A proline, lodged with a valine between the two cysteines of a CxxC motif, marks the site considered here on a SelT/SelW/SelH family protein from Halomicrobium. It lies at the start of a helix that continues through a phenylalanine into a run of charged residues, with a histidine-bearing loop and an acidic loop nearby. The binder is a nanobody, and both chains are numbered sequentially, without an antibody numbering scheme. All structures and outcomes described here are computed predictions, and none comes from an experiment.

Target sequence: MSTVEIEYCVPCGFRERAIEMSEAILNGCERELDELSLVMGDHGVFRVNVDGETVYDKAEDSAELDEVVRTVRSAL

Starting nanobody: QVQLQESGGGLVQAGGSLRLSCVASGRLDDDTSVVWFRQAPGKERKFVAAILDGITYYAESVKGRFTISRDNAKNTVHLQMNSLKPEDTAVYYCHSYNRYTGPSYWGKGTQVTVSS

In silico complex, binder last:
């Protein structure tokens, strides 16, 4: 019974990556989640939280989707 | 299609200032975000600052030292960099992203080197 949040910087152009990340997490973990949400931010943020704990935090325009999904799965 | 050209980089002593400019070949509207990223050798590109619809955003590491501004009449975005530190050394890239039409555009970058 877990909640995932993806927080992303709107003005940085991270929306498409956040959507791709959400799809990847759902493909790998959907049956184990109660909620997945996108949270809009504004200072270069790209962060993934599982049950309130940050498991991925890179203020960068690059992230490997498979790496993040593995990290989320390990935290469930 | 928008083309972006950065200028204003160079070598400066720690504590000094530089002003970067990003000139766009096409019109930048209120729905287009202009973003500065920087990339140090061997590192990934990192967000520095953005301006969208007159609202400015900064990475925590540069807040209070850098100022982004837009001159719509000249299709130019500036990054005023004050109190420079050696850790600010990087290639600085101008990036534009229109939130409705999707494609992003990148400049070729301008080198900033801050010596101690």
């Amino acid at each position: 019974m877990s909640t995932v949040e993806i927080e992303y910087c709107v003005p940085c152009g991270f929306r498409e990556r956040a959507i791709e990340m959400s799809e990847a997490i759902l493909n790998g973990c959907e049956r184990e989640l109660d909620e997945l949400s996108l949270v809009m931010g504004d200072h270069g943020v790209f962060r993934v939280n599982v049950d309130g704990e940050t498991v991925y935090d890179k203020a960068e325009d690059s992230a490997e989707l498979d790496e993040v999904v593995r990290t989320v799965r390990s935290a469930l | 299609q928008v083309q972006l050209q950065e200028s204003g980089g160079g070598l400066v002593q720690a504590g000094g200032s530089l002003r970067l400019s990003c000139v766009a070949s096409g019109r930048l509207d209120d729905d287009t975000s202009v973003v500065w990223f920087r990339q140090a050798p061997g590192k990934e590109r990192k967000f520095v600052a953005a301006i969208l619809d007159g609202i400015t955003y900064y990475a925590e590491s540069v807040k209070g030292r850098f100022t982004i501004s837009r001159d719509n009449a000249k299709n130019t975005v500036h990054l005023q960099m004050n109190s420079l530190k050696p850790e600010d050394t990087a290639v600085y890239y101008c990036h534009s992203y229109n939130r409705y039409t999707g494609p992003s555009y990148w400049g070729k970058g301008t080198q900033v080197t801050v010596s101690s």

In the starting model, binder residues S33 in CDR1 and L52 and Y57 in CDR2 gather around target P11, while binder V35 and F47 meet target C12. From CDR3, Y97 rests on target G13 and R99 makes a backbone hydrogen bond to target R15. The framework adds F37 against target F14 and a salt bridge from R45 to target D61. Each mutant is built on the running best and compared with it, beginning with this design.

The first mutant swaps Y to R at position 97, in CDR3, and is disfavored by the calculation. The tyrosine lies against target G13, whereas with the flexible, charged arginine the complex cannot be modelled with confidence. There are thus no new contacts to explain the result, and the starting design is kept.

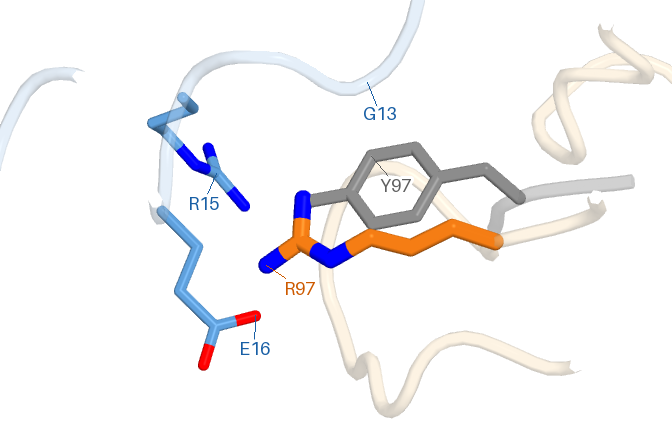
Y to R at position 97, with the old side chain in gray, the new one in orange and target G13, R15 and E16 in blue. Each close-up shows one of several predicted models, with close polar atoms joined by dashes; some don't hold up in repeat predictions, and the text doesn't count them.

Combining S to M at position 33 with Y to H at position 97 also underperforms in silico. Binder S33 touches target P11 and hydrogen-bonds to its backbone, and binder Y97 covers target G13; the mutant has no reliable placement. Methionine lacks the hydroxyl and may crowd the proline, but its effect cannot be separated from that of the histidine. Neither swap is retained.

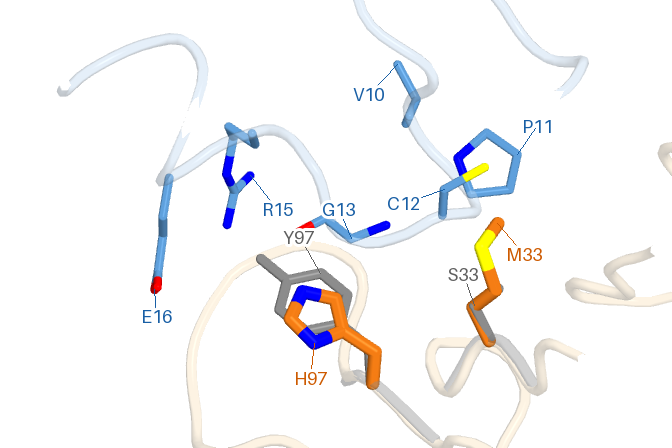
S to M at position 33 and Y to H at position 97, overlaid on the earlier pose near target P11, C12 and G13.

The next mutant, S to G at position 33 with Y to D at position 57, is predicted to strengthen binding greatly. Glycine gives up the serine's hydrogen bond and only grazes target C12 and G13. In CDR2, where the tyrosine lay on target P11 and D42, the aspartate keeps the proline contact and hydrogen-bonds to both the backbone and the side chain of target H43. These bonds may outweigh the repulsion expected from nearby target D42.

The nanobody also shifts. Binder A50 reaches target C12 and binder F37 and R45 reach target E60, while binder F37 leaves target F14 and binder R99 loses its bond to target R15. Removing the side chain at position 33 may permit this reseating, although neither swap can be credited alone. Both enter the running best.

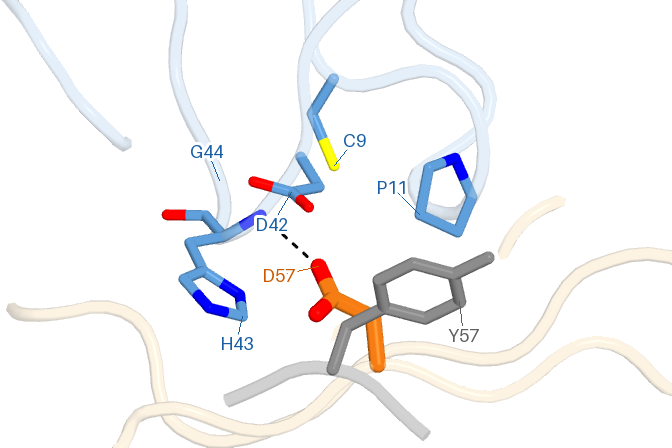
Y to D at position 57, with target P11, D42, H43 and G44.

On this new background, Y to R at position 97 is favored by the calculation. The tyrosine, by now against target G13 and F14, gives way to an arginine that forms a salt bridge with target E16 and lies along target R17 despite their shared charge. Binder H95 gains contact with target F14, and binder R99 is no longer close to the like charge of target R15. The same swap was disfavored in the starting design, so the shifted pose probably gives the arginine a setting it previously lacked. It is carried forward.

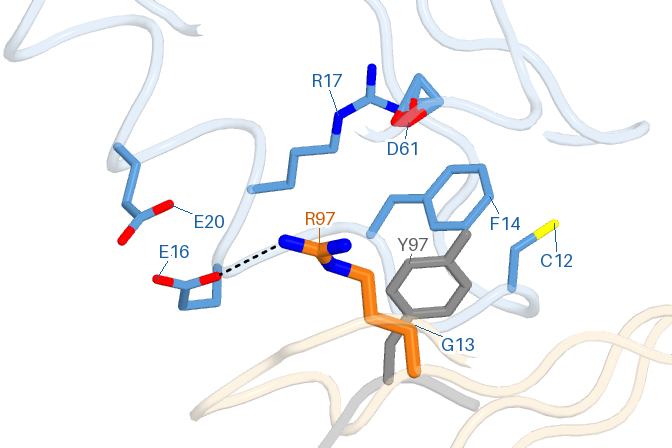
Y to R at position 97, with target G13, F14, E16 and R17.

Swapping I to N at position 51 together with N to I at position 98 has a strongly negative predicted effect. Position 51, in CDR2, only brushes target P11 with either side chain, while position 98, in CDR3, loses its faint contact with target G13 and E16. The larger change is next door, where binder R99 no longer rests on target G13 or makes its backbone-to-backbone hydrogen bond with target E16. The asparagine may help shape CDR3, though a polar residue at position 51 could also disturb the fold. The pair is discarded.

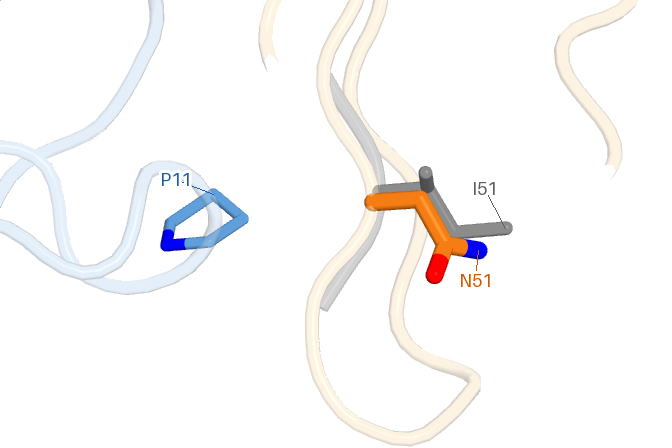
I to N at position 51, beside target P11.

G to D at position 33 is predicted to be severely damaging. The glycine sits just within reach of target P11, C12 and G13, and with aspartate no dependable pose emerges. A likely reason is that this tight, largely nonpolar spot offers a carboxylate neither room nor a partner. Glycine stays.

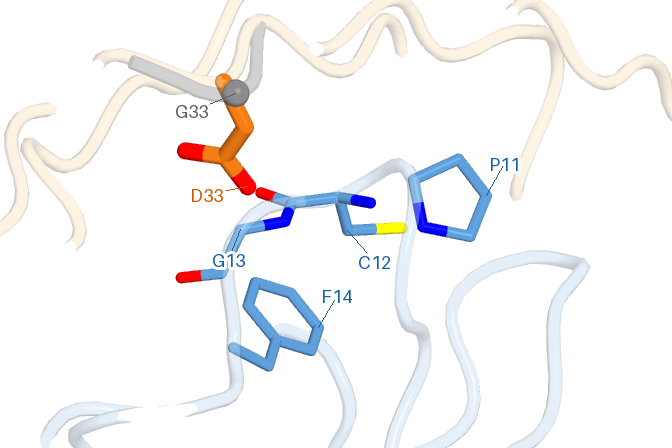
G to D at position 33, overlaid on the earlier pose with target P11, C12, G13 and F14.

T to Y at position 101 is predicted to be tolerated, with essentially no change. Both side chains make only glancing contact with target E16, which suggests that this CDR3 position lies at the rim of the interface, where a ring adds little. The running best keeps its threonine.

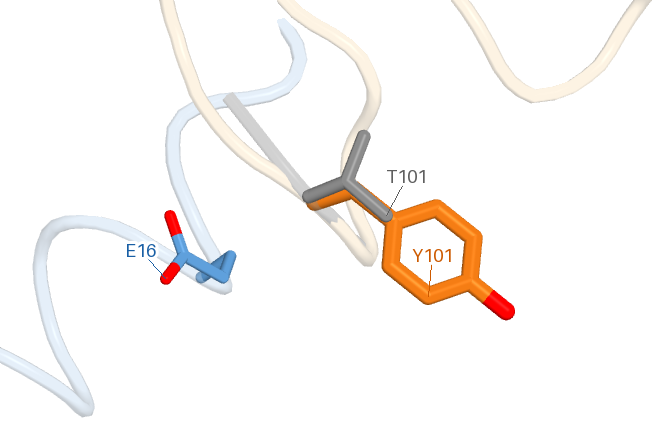
T to Y at position 101, near target E16.

A mutant carrying L to M at position 52 and D to Y at position 57 underperforms by a wide margin in silico. Both original residues lie against target P11, and the aspartate also bonds to target H43; after the swaps, the nanobody's position is uncertain. Losing the histidine bonds is a plausible cause, consistent with the earlier gain when aspartate arrived, but the methionine may share the blame. Neither is adopted.

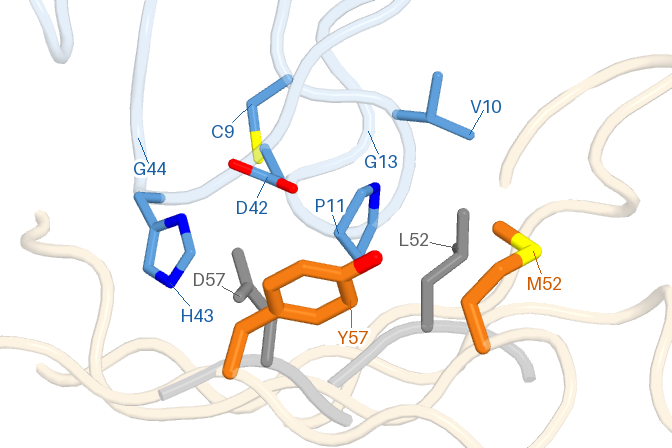
L to M at position 52 and D to Y at position 57, with target P11, D42 and H43.

The calculation strongly disfavors L to I at position 52 paired with G to Y at position 102. Isoleucine preserves the leucine's contact with target P11, but tyrosine loses the glycine's slight touch on target E16 and finds no lasting partner. Binder R99 again comes away from target G13 and E16, and now approaches the positive charge of target R15. Either the branched side chain or the loss of a flexible glycine could displace CDR3, and both swaps are dropped.

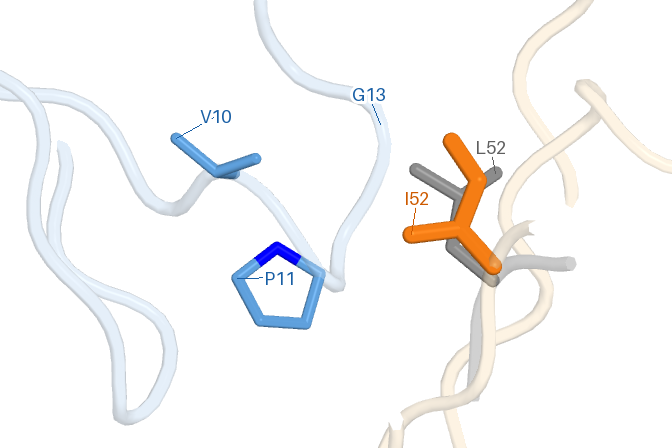
L to I at position 52, with target V10, P11 and G13.

S to G at position 104 is predicted to be advantageous. The serine, near the end of CDR3, has no persistent contact with the target, whereas the glycine makes a backbone hydrogen bond to target D61. Glycine can adopt backbone angles that are difficult for other residues, which may let the main chain turn toward the acidic loop. This mutant becomes the running best.

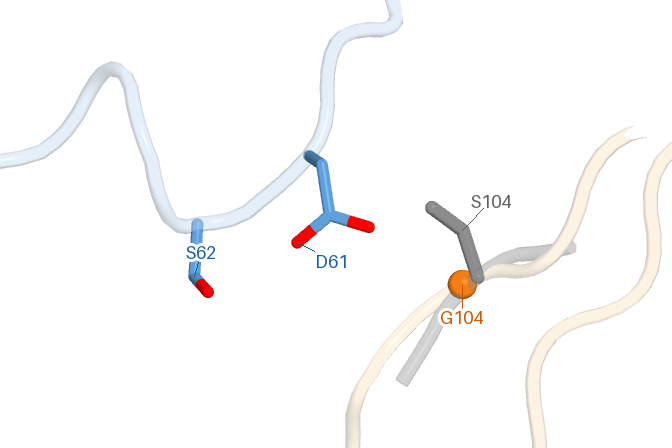
S to G at position 104, with target D61 and S62.

L to Y at position 52 is predicted to weaken binding substantially. The leucine contacts target P11, and the larger ring extends to target C12 and G13 as well, while binder V35 gains target F14. However, binder R99 loses its hold on target G13 and E16, binder Y100 leaves target R15, and the charges of binder R97 and target R17 draw close. The tyrosine appears to gain its extra surface at the expense of CDR3, and leucine is retained.

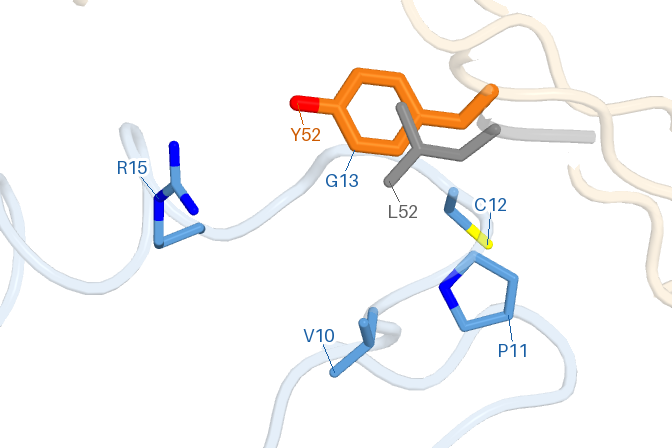
L to Y at position 52, with target P11, C12, G13 and R15.

For R to E at position 99 combined with G to I at position 104, the predicted effect is sharply negative. Glutamate keeps neither the arginine's contact with target G13 nor its backbone bond to target E16, and isoleucine trades the bond to target D61 for contact with target K58. Although binder L52 gains target G13, binder F37, H95 and Y100 lose target A59, F14 and R15, respectively. Each swap removes an apparent anchor of CDR3, so the cost cannot be apportioned. The running best is unchanged.

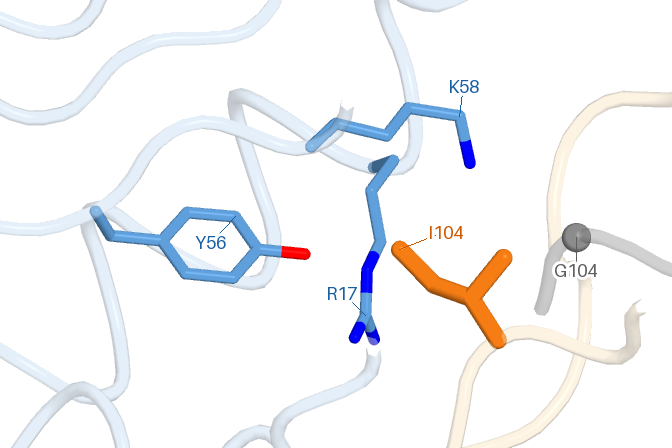
G to I at position 104, with the old binder overlaid on the new pose near target R17, Y56 and K58.

N to L at position 98 is heavily disfavored by the calculation. The asparagine merely skims target G13 and the leucine has no stable contact, so little is lost directly. Yet binder R99 parts from target G13 and E16 and binder Y100 from target R15, against only a gain of binder F47 on target C12. This single swap supports the inference that N98 holds its neighbors in place, perhaps through polar interactions within the loop that leucine and isoleucine cannot make. Asparagine remains.

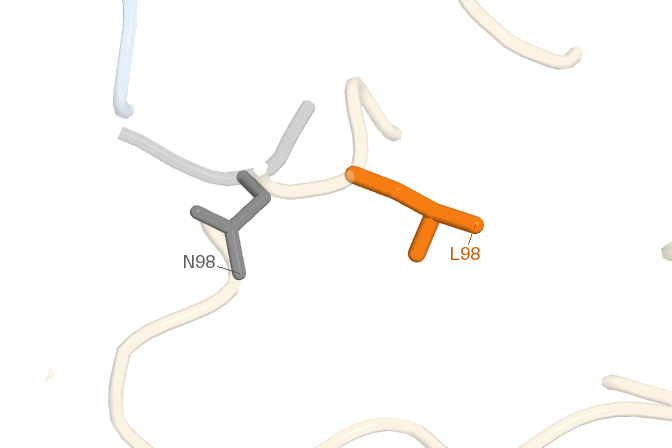
N to L at position 98, with no target residue near enough to be drawn.

The mutant with G to R at position 102 markedly underperforms in silico. Where glycine hardly reaches target E16, arginine lies against target E20 and forms a salt bridge with it. Binder F47 also gains target C12. But binder R99, though now pressed against target E16, loses its backbone bond there and its contact with target G13, and binder Y100 leaves target R15. As with tyrosine at this position, a large side chain may distort the loop, at a cost the salt bridge does not repay. The swap is not kept.

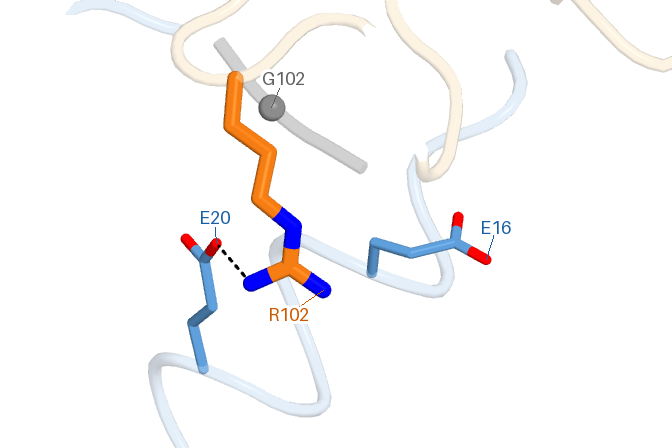
G to R at position 102, with target E16 and E20.

A to G at position 50 is predicted to be highly damaging. The alanine's methyl group, in CDR2, sits against target C12, while glycine manages only a faint contact with target P11. Binder F47 picks up contact with that cysteine, and binder R97 nears the like charge of target R17. The methyl probably fills a small space that is otherwise poorly packed, and alanine is kept.

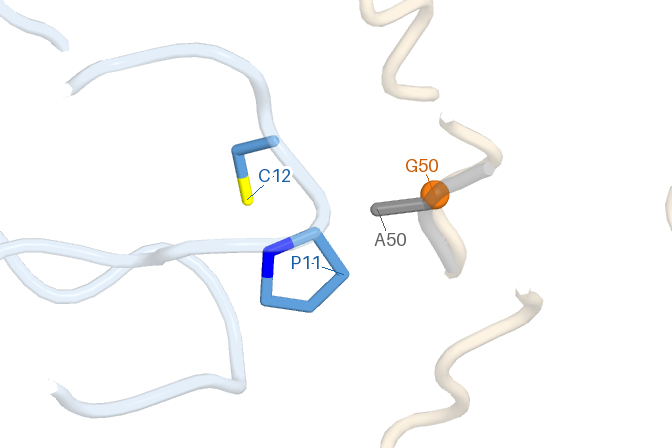
A to G at position 50, with target P11 and C12.

R to W at position 97 is predicted to weaken binding considerably. In the running best the arginine lies against target F14 and R17, its earlier salt bridge no longer evident. Tryptophan keeps these contacts and adds target G13, but binder R99 loses that glycine and the backbone bond to target E16, and binder E44 approaches the like charge of target E60. The bulky indole may take space that the rest of CDR3 needs. Arginine stays.

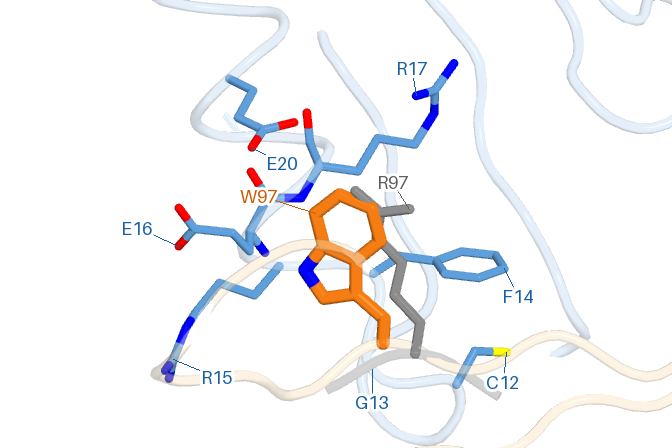
R to W at position 97, with target G13, F14, E16 and R17.

The best design overall carries S to G at position 33, Y to D at position 57, Y to R at position 97 and S to G at position 104. It far outperforms the starting nanobody in silico, and its interface is predicted with confidence.

Final nanobody: QVQLQESGGGLVQAGGSLRLSCVASGRLDDDTGVVWFRQAPGKERKFVAAILDGITDYAESVKGRFTISRDNAKNTVHLQMNSLKPEDTAVYYCHSRNRYTGPGYWGKGTQVTVSS

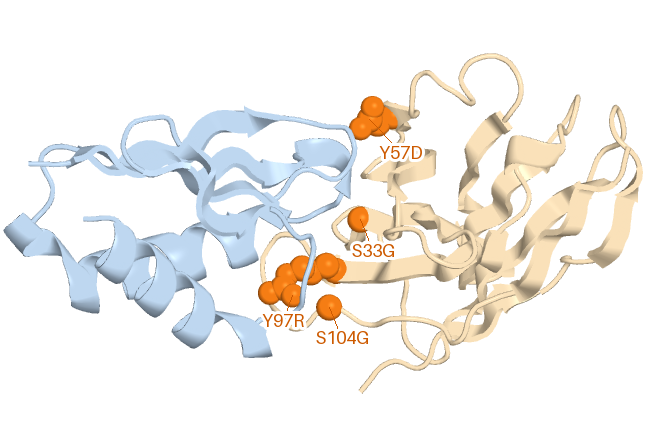
The final complex, with the target in pale blue, the binder in pale orange and the side chains that differ from the start as orange spheres.

Against this target, the predictions favor a close, mostly nonpolar fit around target P11 and C12, supplied by binder V35, A50 and L52, with glycine leaving room at position 33. Size matters in both directions, since removing the methyl at position 50 and placing tyrosine at position 52 are both strongly disfavored, as is aspartate at position 33. At target H43, the favored designs offer a short hydrogen-bonding side chain, binder D57, although its contribution is never isolated. Binder F47 and the backbone of binder Y58 engage the same histidine, and binder F37 meets target A59.

Along the helix, the predictions favor preserving the shape of CDR3. Binder H95 and a long, slender R97 cover target F14, the arginine being favored only once G33 and D57 are present. Binder R99 rests on target G13 and bonds to the backbone of target E16, binder Y100 meets target R15, and binder G104 offers its backbone to target D61. Asparagine at position 98 and glycine at position 102 seem to support this arrangement while scarcely touching the target. The swaps to avoid are those that place hydrophobic or bulky residues at these supporting positions, or that gain a local contact while sacrificing the backbone bond between binder R99 and target E16.